Researcher: How does a small protein cover a patch of leucines and phenylalanines while also satisfying the charged side chains and exposed backbone around it? That is the problem at this site on the N-acetylmuramoyl-L-alanine amidase domain of peptidoglycan-recognition protein 1 from Holotrichia diomphalia.

The target sequence is: KPLERVVIHHTVTPECANEARCSSRMVSMQNYHMDELGYDDISYNFVIGGDGRVYEGVGWHKKGSHSPGWDSQSIGIAFIGDFTNKLPSREMLDAAKDLIVCAIELGELTRGYKLLGARNVKATKSPG

The starting minibinder, 64 residues long, is: MIRERLIEISGNDEKKYELFIELVKEYPEEKDLLKIAVRRLFEGIEFTDEELDELIDEAIKELQ

Co-folded model of the target and the binder:
Amino acid sequence: KPLERVVIHHTVTPECANEARCSSRMVSMQNYHMDELGYDDISYNFVIGGDGRVYEGVGWHKKGSHSPGWDSQSIGIAFIGDFTNKLPSREMLDAAKDLIVCAIELGELTRGYKLLGARNVKATKSPG
Amino acid sequence: MIRERLIEISGNDEKKYELFIELVKEYPEEKDLLKIAVRRLFEGIEFTDEELDELIDEAIKELQ
């Protein structure tokens, strides 16, 4: 059953510029998420390194731990780095775009999916 | 005006607007890529898909 949402994150950790460094970042994130946060695995479904490669987090068929209340309904894609005040590179943005296209082609994401930012999905106690 | 709207929703962070506009100038035909950039830069905005499309189209149009 295809998911209907993609949530765009960034890790707020140091960037990596090649496969060796980015792979090390993935291991560090996985360890932190499991050892400190108590998750079963890394929190994101997929992660994009500064090398332009897509790194598999929990993948398509497992719930992530990236957005409480939204994890089972969305694919979480995170850029490695702190992109609060700068953009990911063209290569990183292309990788995210291509991953989404791939997800649709594989039937993992609906063609009419909704693209969301990380703050769109944060829990709130706002009155209803 | 797209500029005023983006600056306002970024918390008056004119730099984020400038970063986005530079990307639009460089890749005006890459609409899907630009949408991802909007979600990274303006992460608290609750755009519908249609509003996001309109935002990108307006930005491209203003730069022509």

Modeller: Every structure and every verdict on binding here is computed rather than measured. Each round changes the incumbent, the best binder so far, and is judged against it.

Researcher: What does R39K+R40A+E43K do?

Modeller: It is predicted to be damaging. In the starting binder's helix 3, R39 hydrogen-bonds to target N120 and the L115 backbone, while R40 lies against target H10, F83 and P88. Loop residue E43 pairs its backbone with target R119 and N120. The variant cannot be placed reliably, so the loss of these contacts is only an inference.

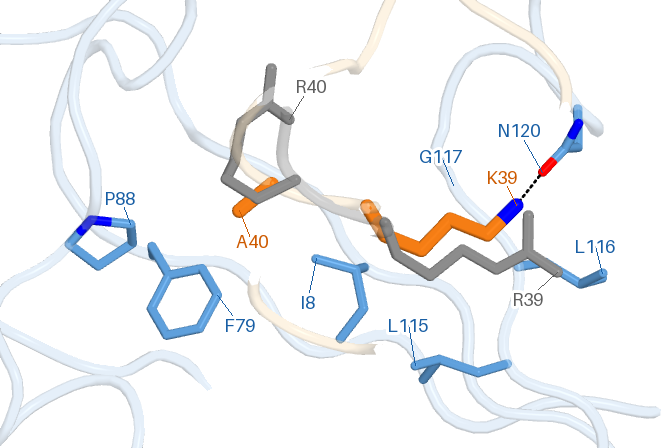
R39K and R40A, with old side chains in gray and new ones in orange, appear beside target residues in blue, including F79, P88, L115 and N120. The close-ups each come from a single predicted structure, whose polar contacts are dashed; the text follows the consensus of the predictions, so the two can differ.

Researcher: And Y27R+I36E+I45S?

Modeller: The prediction is severely damaging, with no dependable binding geometry. Binder Y27 in helix 2 normally rests on target R90, and the I45 backbone bonds to target N120. Binder I36 sits among target F79, L93, A96 and K97, largely nonpolar surroundings where burying a carboxylate is probably costly.

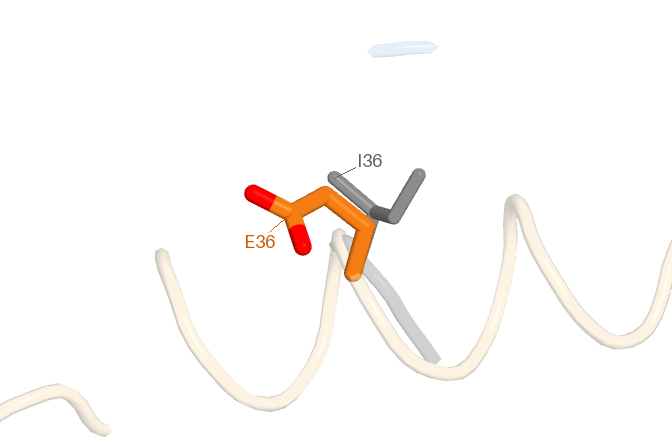
I36E is shown with the old binder laid onto the new pose, with no target residue near enough to draw.

Researcher: What about E30Q+I45T?

Modeller: These loop changes are predicted to be tolerated, with no real gain, so the starting design stays. Q30 trades salt bridges to target R90 and K97 for a hydrogen bond to K97, and the backbone bond from position 45 moves from target N120 to R119. Binder E26 picks up a salt bridge to R90, which may compensate.

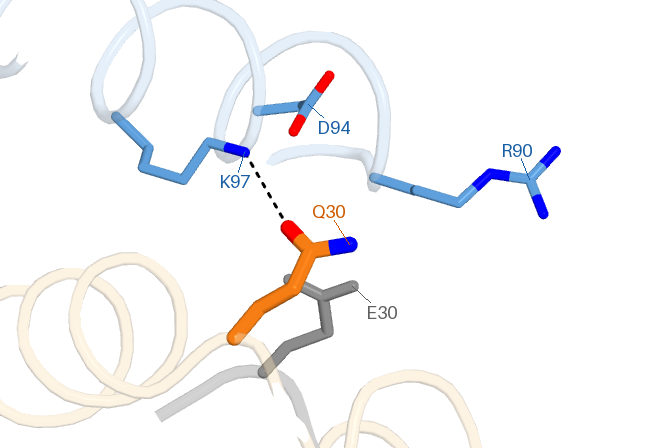
E30Q is shown with target R90, D94 and K97.

Researcher: How does L33W+I36G fare?

Modeller: It is predicted to be severely damaging, and its placement is uncertain. Both original helix 3 side chains touch target L93. Glycine removes nonpolar surface and tends to weaken helices, while tryptophan may crowd the site; either could be responsible.

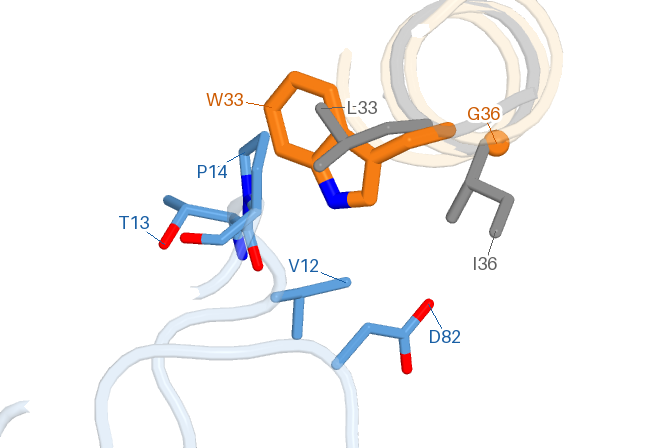
L33W and I36G are shown with the old binder laid onto the new pose, near target V12, T13, P14 and D82.

Researcher: What comes of E22Q+R40T+E43S?

Modeller: This set is predicted to be advantageous and becomes the incumbent. T40 gives up arginine's contact with target H10 and its bond to the F83 backbone, but still touches F83 and P88 and adds F79. A compact, branched side chain may suit that aromatic pocket better. S43 keeps the backbone pairing with target R119, position 22 has no lasting contact either way, and binder K35 and A37 now reach target L115 and L93, respectively. No single change can take the credit.

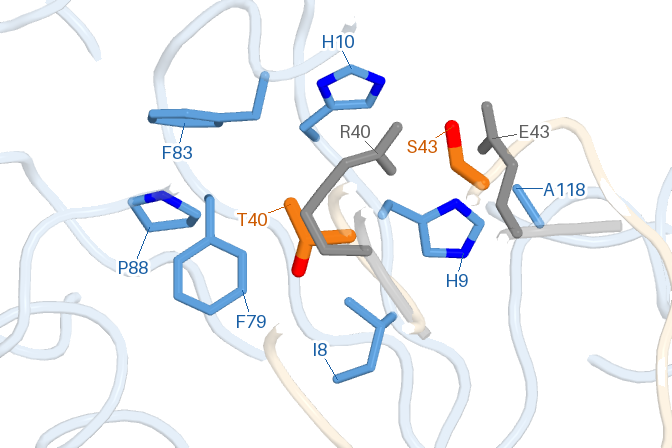
R40T and E43S are shown with target H10, F79, F83 and P88.

Researcher: And E30N+T40Y+I45Y?

Modeller: Severely damaging, by the prediction, with no trustworthy arrangement of the complex. Asparagine cannot replace binder E30's salt bridges to target R90 and K97, and tyrosine may be too large for T40's pocket. Binder I45 only grazes target R119, so it has little contact to lose.

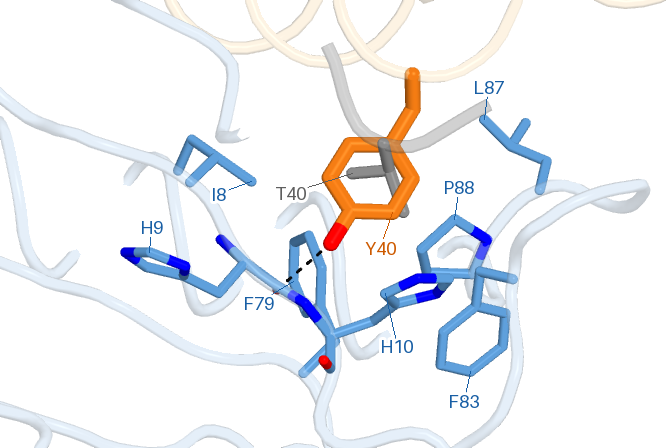
T40Y is shown with target H10, F79, F83, L87 and P88.

Researcher: What does K16G+R39L+T40W do?

Modeller: It is predicted to be damaging. W40 touches more of the target, including H9, H10 and A118, but the binder shifts and its I36 leaves target F79. L39 keeps arginine's packing without its hydrogen bonds, and G16 in helix 2 loses a bond to the target T84 backbone. More contact at one position need not improve the whole fit.

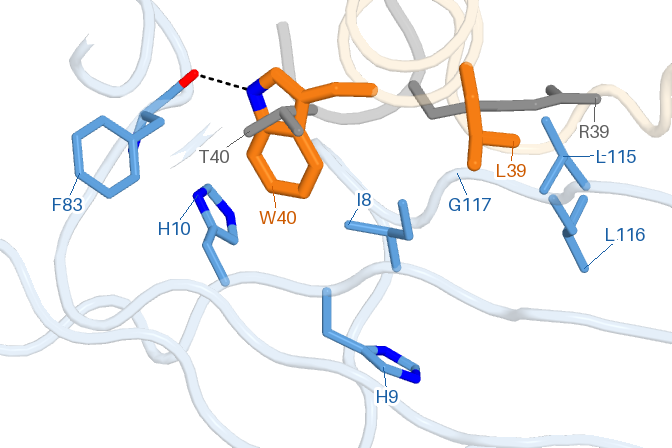
T40W and R39L are shown with target I8, H10, F83 and L115.

Researcher: How about R39Q+G44Y?

Modeller: The pair is predicted to be damaging, though the local contacts do not show why. Q39 keeps the hydrogen bonds and adds one to the target G117 backbone, while Y44 in the loop settles against target R119. The cost may lie elsewhere, as binder K35, A37 and T40 lose target L115, L93 and F79, respectively.

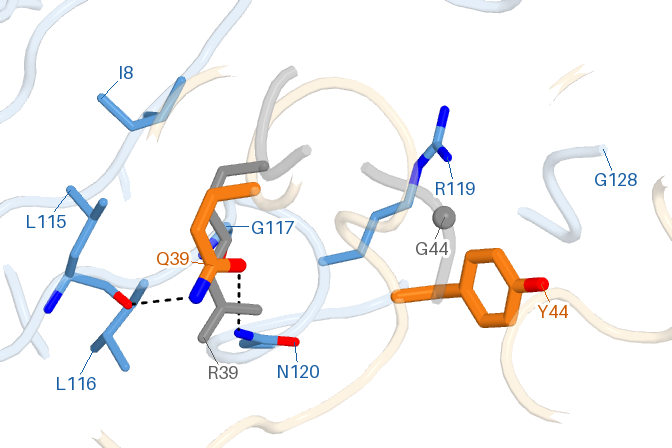
R39Q and G44Y are shown with target L115, G117, R119 and N120.

Researcher: And D32R+K35F, in helix 3?

Modeller: The predicted effect is damaging. R32 stays against target K97 and adds a hydrogen bond to Y113, while F35 still meets target L115. Binder K16 loses its bond to target T84, and binder E30 nears the like-charged target D94, but no clear cause emerges.

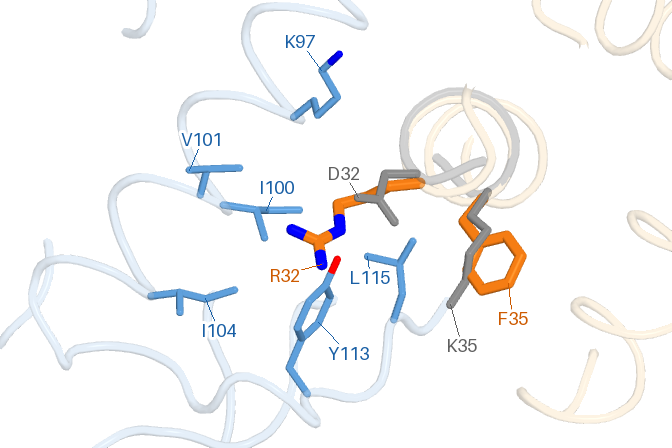
D32R and K35F are shown with target K97, I100, Y113 and L115.

Researcher: What happens with L41I+G44W?

Modeller: It is predicted to be tolerated, roughly level with the incumbent, which stays. I41 in helix 3 loses target N85 but keeps the nonpolar contact with L87. W44, like glycine, hardly reaches target R119, so its bulk seems to add little.

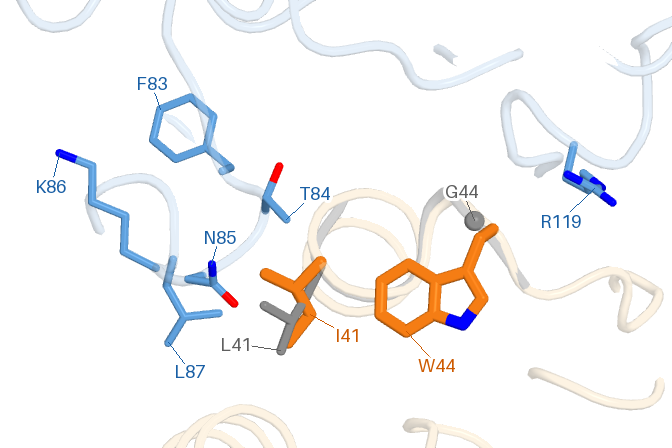
L41I and G44W are shown with target N85, L87 and R119.

Researcher: What about E30N+R39F?

Modeller: That is predicted to be damaging. N30 loses the salt bridges to target R90 and K97. F39 covers the target strand from L115 to G117 but cannot make arginine's hydrogen bonds. Losing both sets of polar contacts together may be the cost.

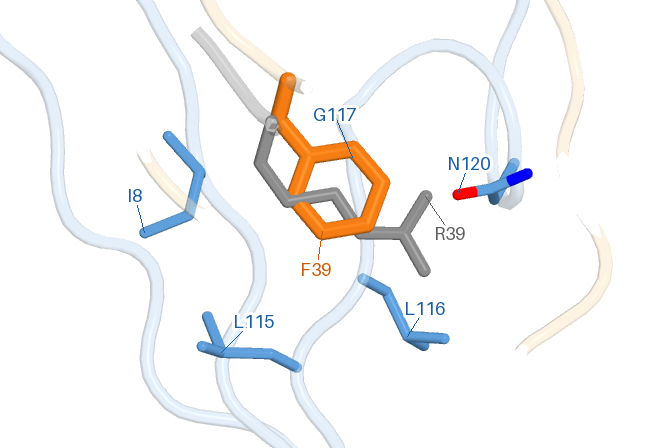
R39F is shown with target I8, L115, L116, G117 and N120.

Researcher: And R39M+T40V+I45Y?

Modeller: These are predicted to be tolerated, with no gain to carry forward. M39 also lacks the hydrogen bonds, so they appear dispensable here, perhaps because flexible methionine follows the target strand as arginine does. V40, shaped like threonine, keeps target F79 and P88, while Y45 makes no lasting contact.

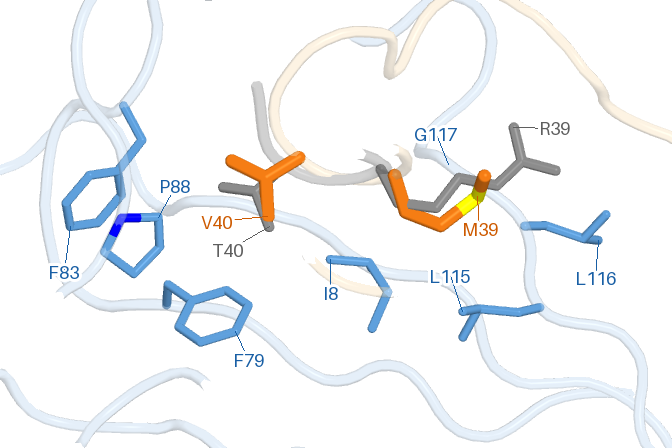
R39M and T40V are shown with target I8, F79, F83, P88 and L115.

Researcher: How does L6V+F47M fare?

Modeller: It is predicted to be advantageous, giving a new incumbent. Position 6 in helix 1 has no stable target contact before or after, and loop position 47 keeps its backbone bond to target N120. Binder K15 and L19 gain target N85, while other contacts lapse. The contacts do not explain the gain; altered packing within the binder is one possibility.

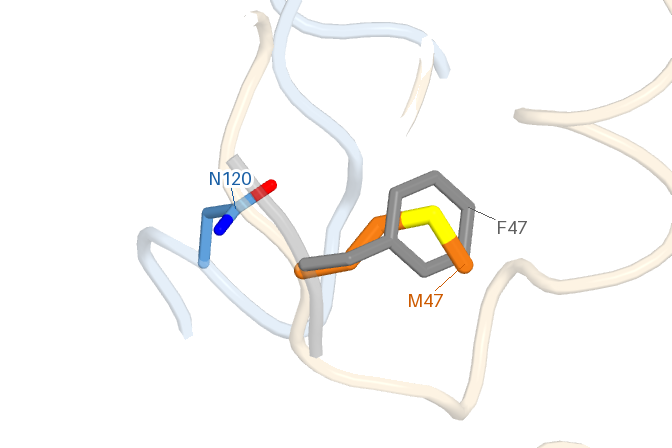
F47M is shown with target N120.

Researcher: What does T40R+M47F do?

Modeller: Restoring these starting residues is predicted to be severely damaging. R40 bonds to the backbone of target F83 and G128 but leaves F79, and F47 loses the bond to target N120. This fits a preference for compact residues at 40, though the two effects cannot be separated.

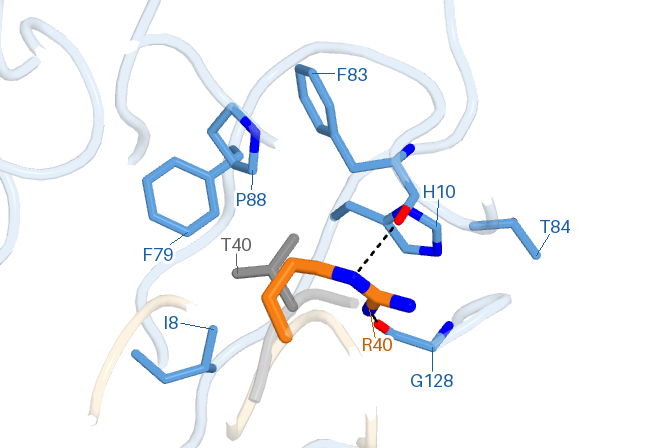
T40R is shown with target H10, F79, F83, P88 and G128.

Researcher: And L41S+G44E+L52Y?

Modeller: The set is predicted to be severely damaging. S41 swaps packing against target L87 for bonds to the F83 and K86 backbone, E44 forms a salt bridge with target R119, and Y52 in helix 4 loses a faint contact with target L115. The new polar contacts may not repay the cost of shedding water and removing two leucines.

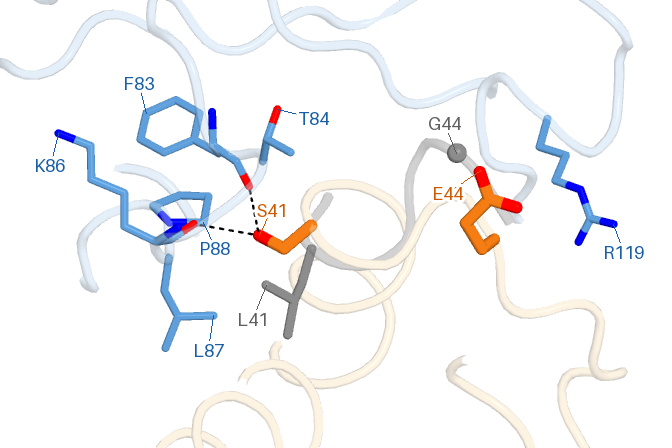
L41S and G44E are shown with target F83, K86, L87 and R119.

Researcher: What comes of R39N+S43H?

Modeller: Here the prediction is severely damaging. N39 bonds to the target G117 backbone instead of L115 and N120. H43 keeps serine's bonds to target H10 and R119 while pressing against H10 and T84, and binder K16 loses its bond to T84. Asparagine may be too short or histidine too bulky, but the size of the drop is not obvious from the contacts.

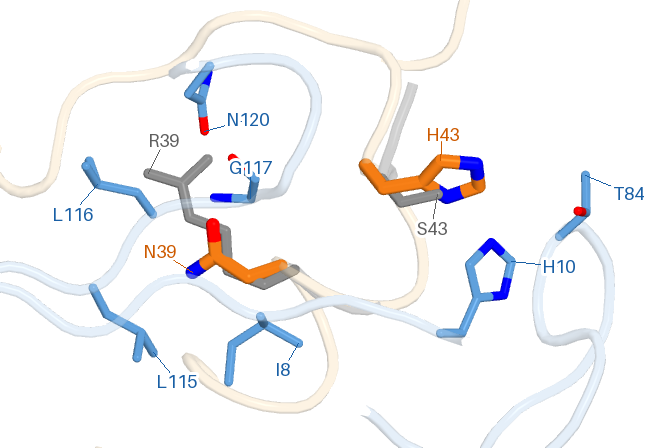
R39N and S43H are shown with target H10, T84, L115, G117 and N120.

Researcher: How about I7L+P28G+L33I?

Modeller: It is predicted to be slightly advantageous and is kept. I33 holds on to target L93 and exchanges R90 for K97. Binder Y27 gains target L93, while binder L41 loses target L87. Positions 7, in helix 1, and 28, in a loop, make no lasting target contact, so any effect of theirs is presumably indirect.

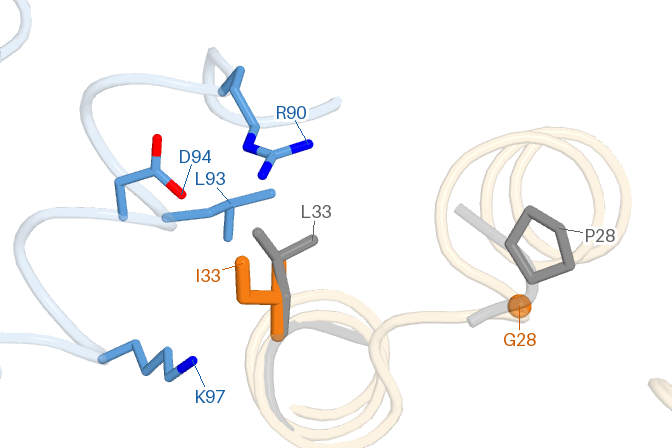
L33I and P28G are shown with target R90, L93, D94 and K97.

Researcher: Which design is best overall?

Modeller: This incumbent, carrying L6V+I7L+E22Q+P28G+L33I+R40T+E43S+F47M. Its predicted binding is far better than the starting design's, although confidence in the interface is moderate.

Its sequence is: MIRERVLEISGNDEKKYELFIQLVKEYGEEKDILKIAVRTLFSGIEMTDEELDELIDEAIKELQ

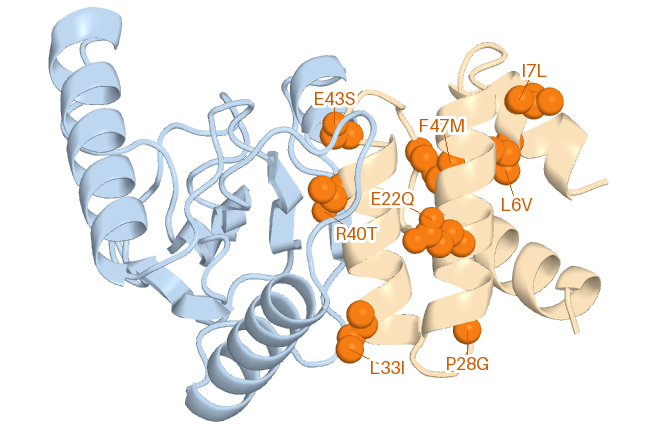
The whole final complex is shown with the target in pale blue, the binder in pale orange and side chains that differ from the start as orange spheres.

Researcher: What does this target want from a binder?

Modeller: The predictions favor a largely nonpolar face on helix 3, though grouped changes make each preference an inference. Binder I33, I36 and A37 cover the target patch around F79, L93 and I100. Position 40 suits a compact, branched threonine or valine against target F79 and P88. Position 39 suits a long, flexible arginine or methionine along the target L115 strand.

Around that core, binder L19 and L23 cover target L87, binder S43 and the M47 backbone bond to target H10 and N120, and binder E30 and E50 pair with target R90 and K114. The predictions disfavor designs with glutamate or glycine at 36, arginine or large aromatics at 40, or serine at 41, and they give little reward for extra hydrogen bonds gained at the expense of nonpolar packing.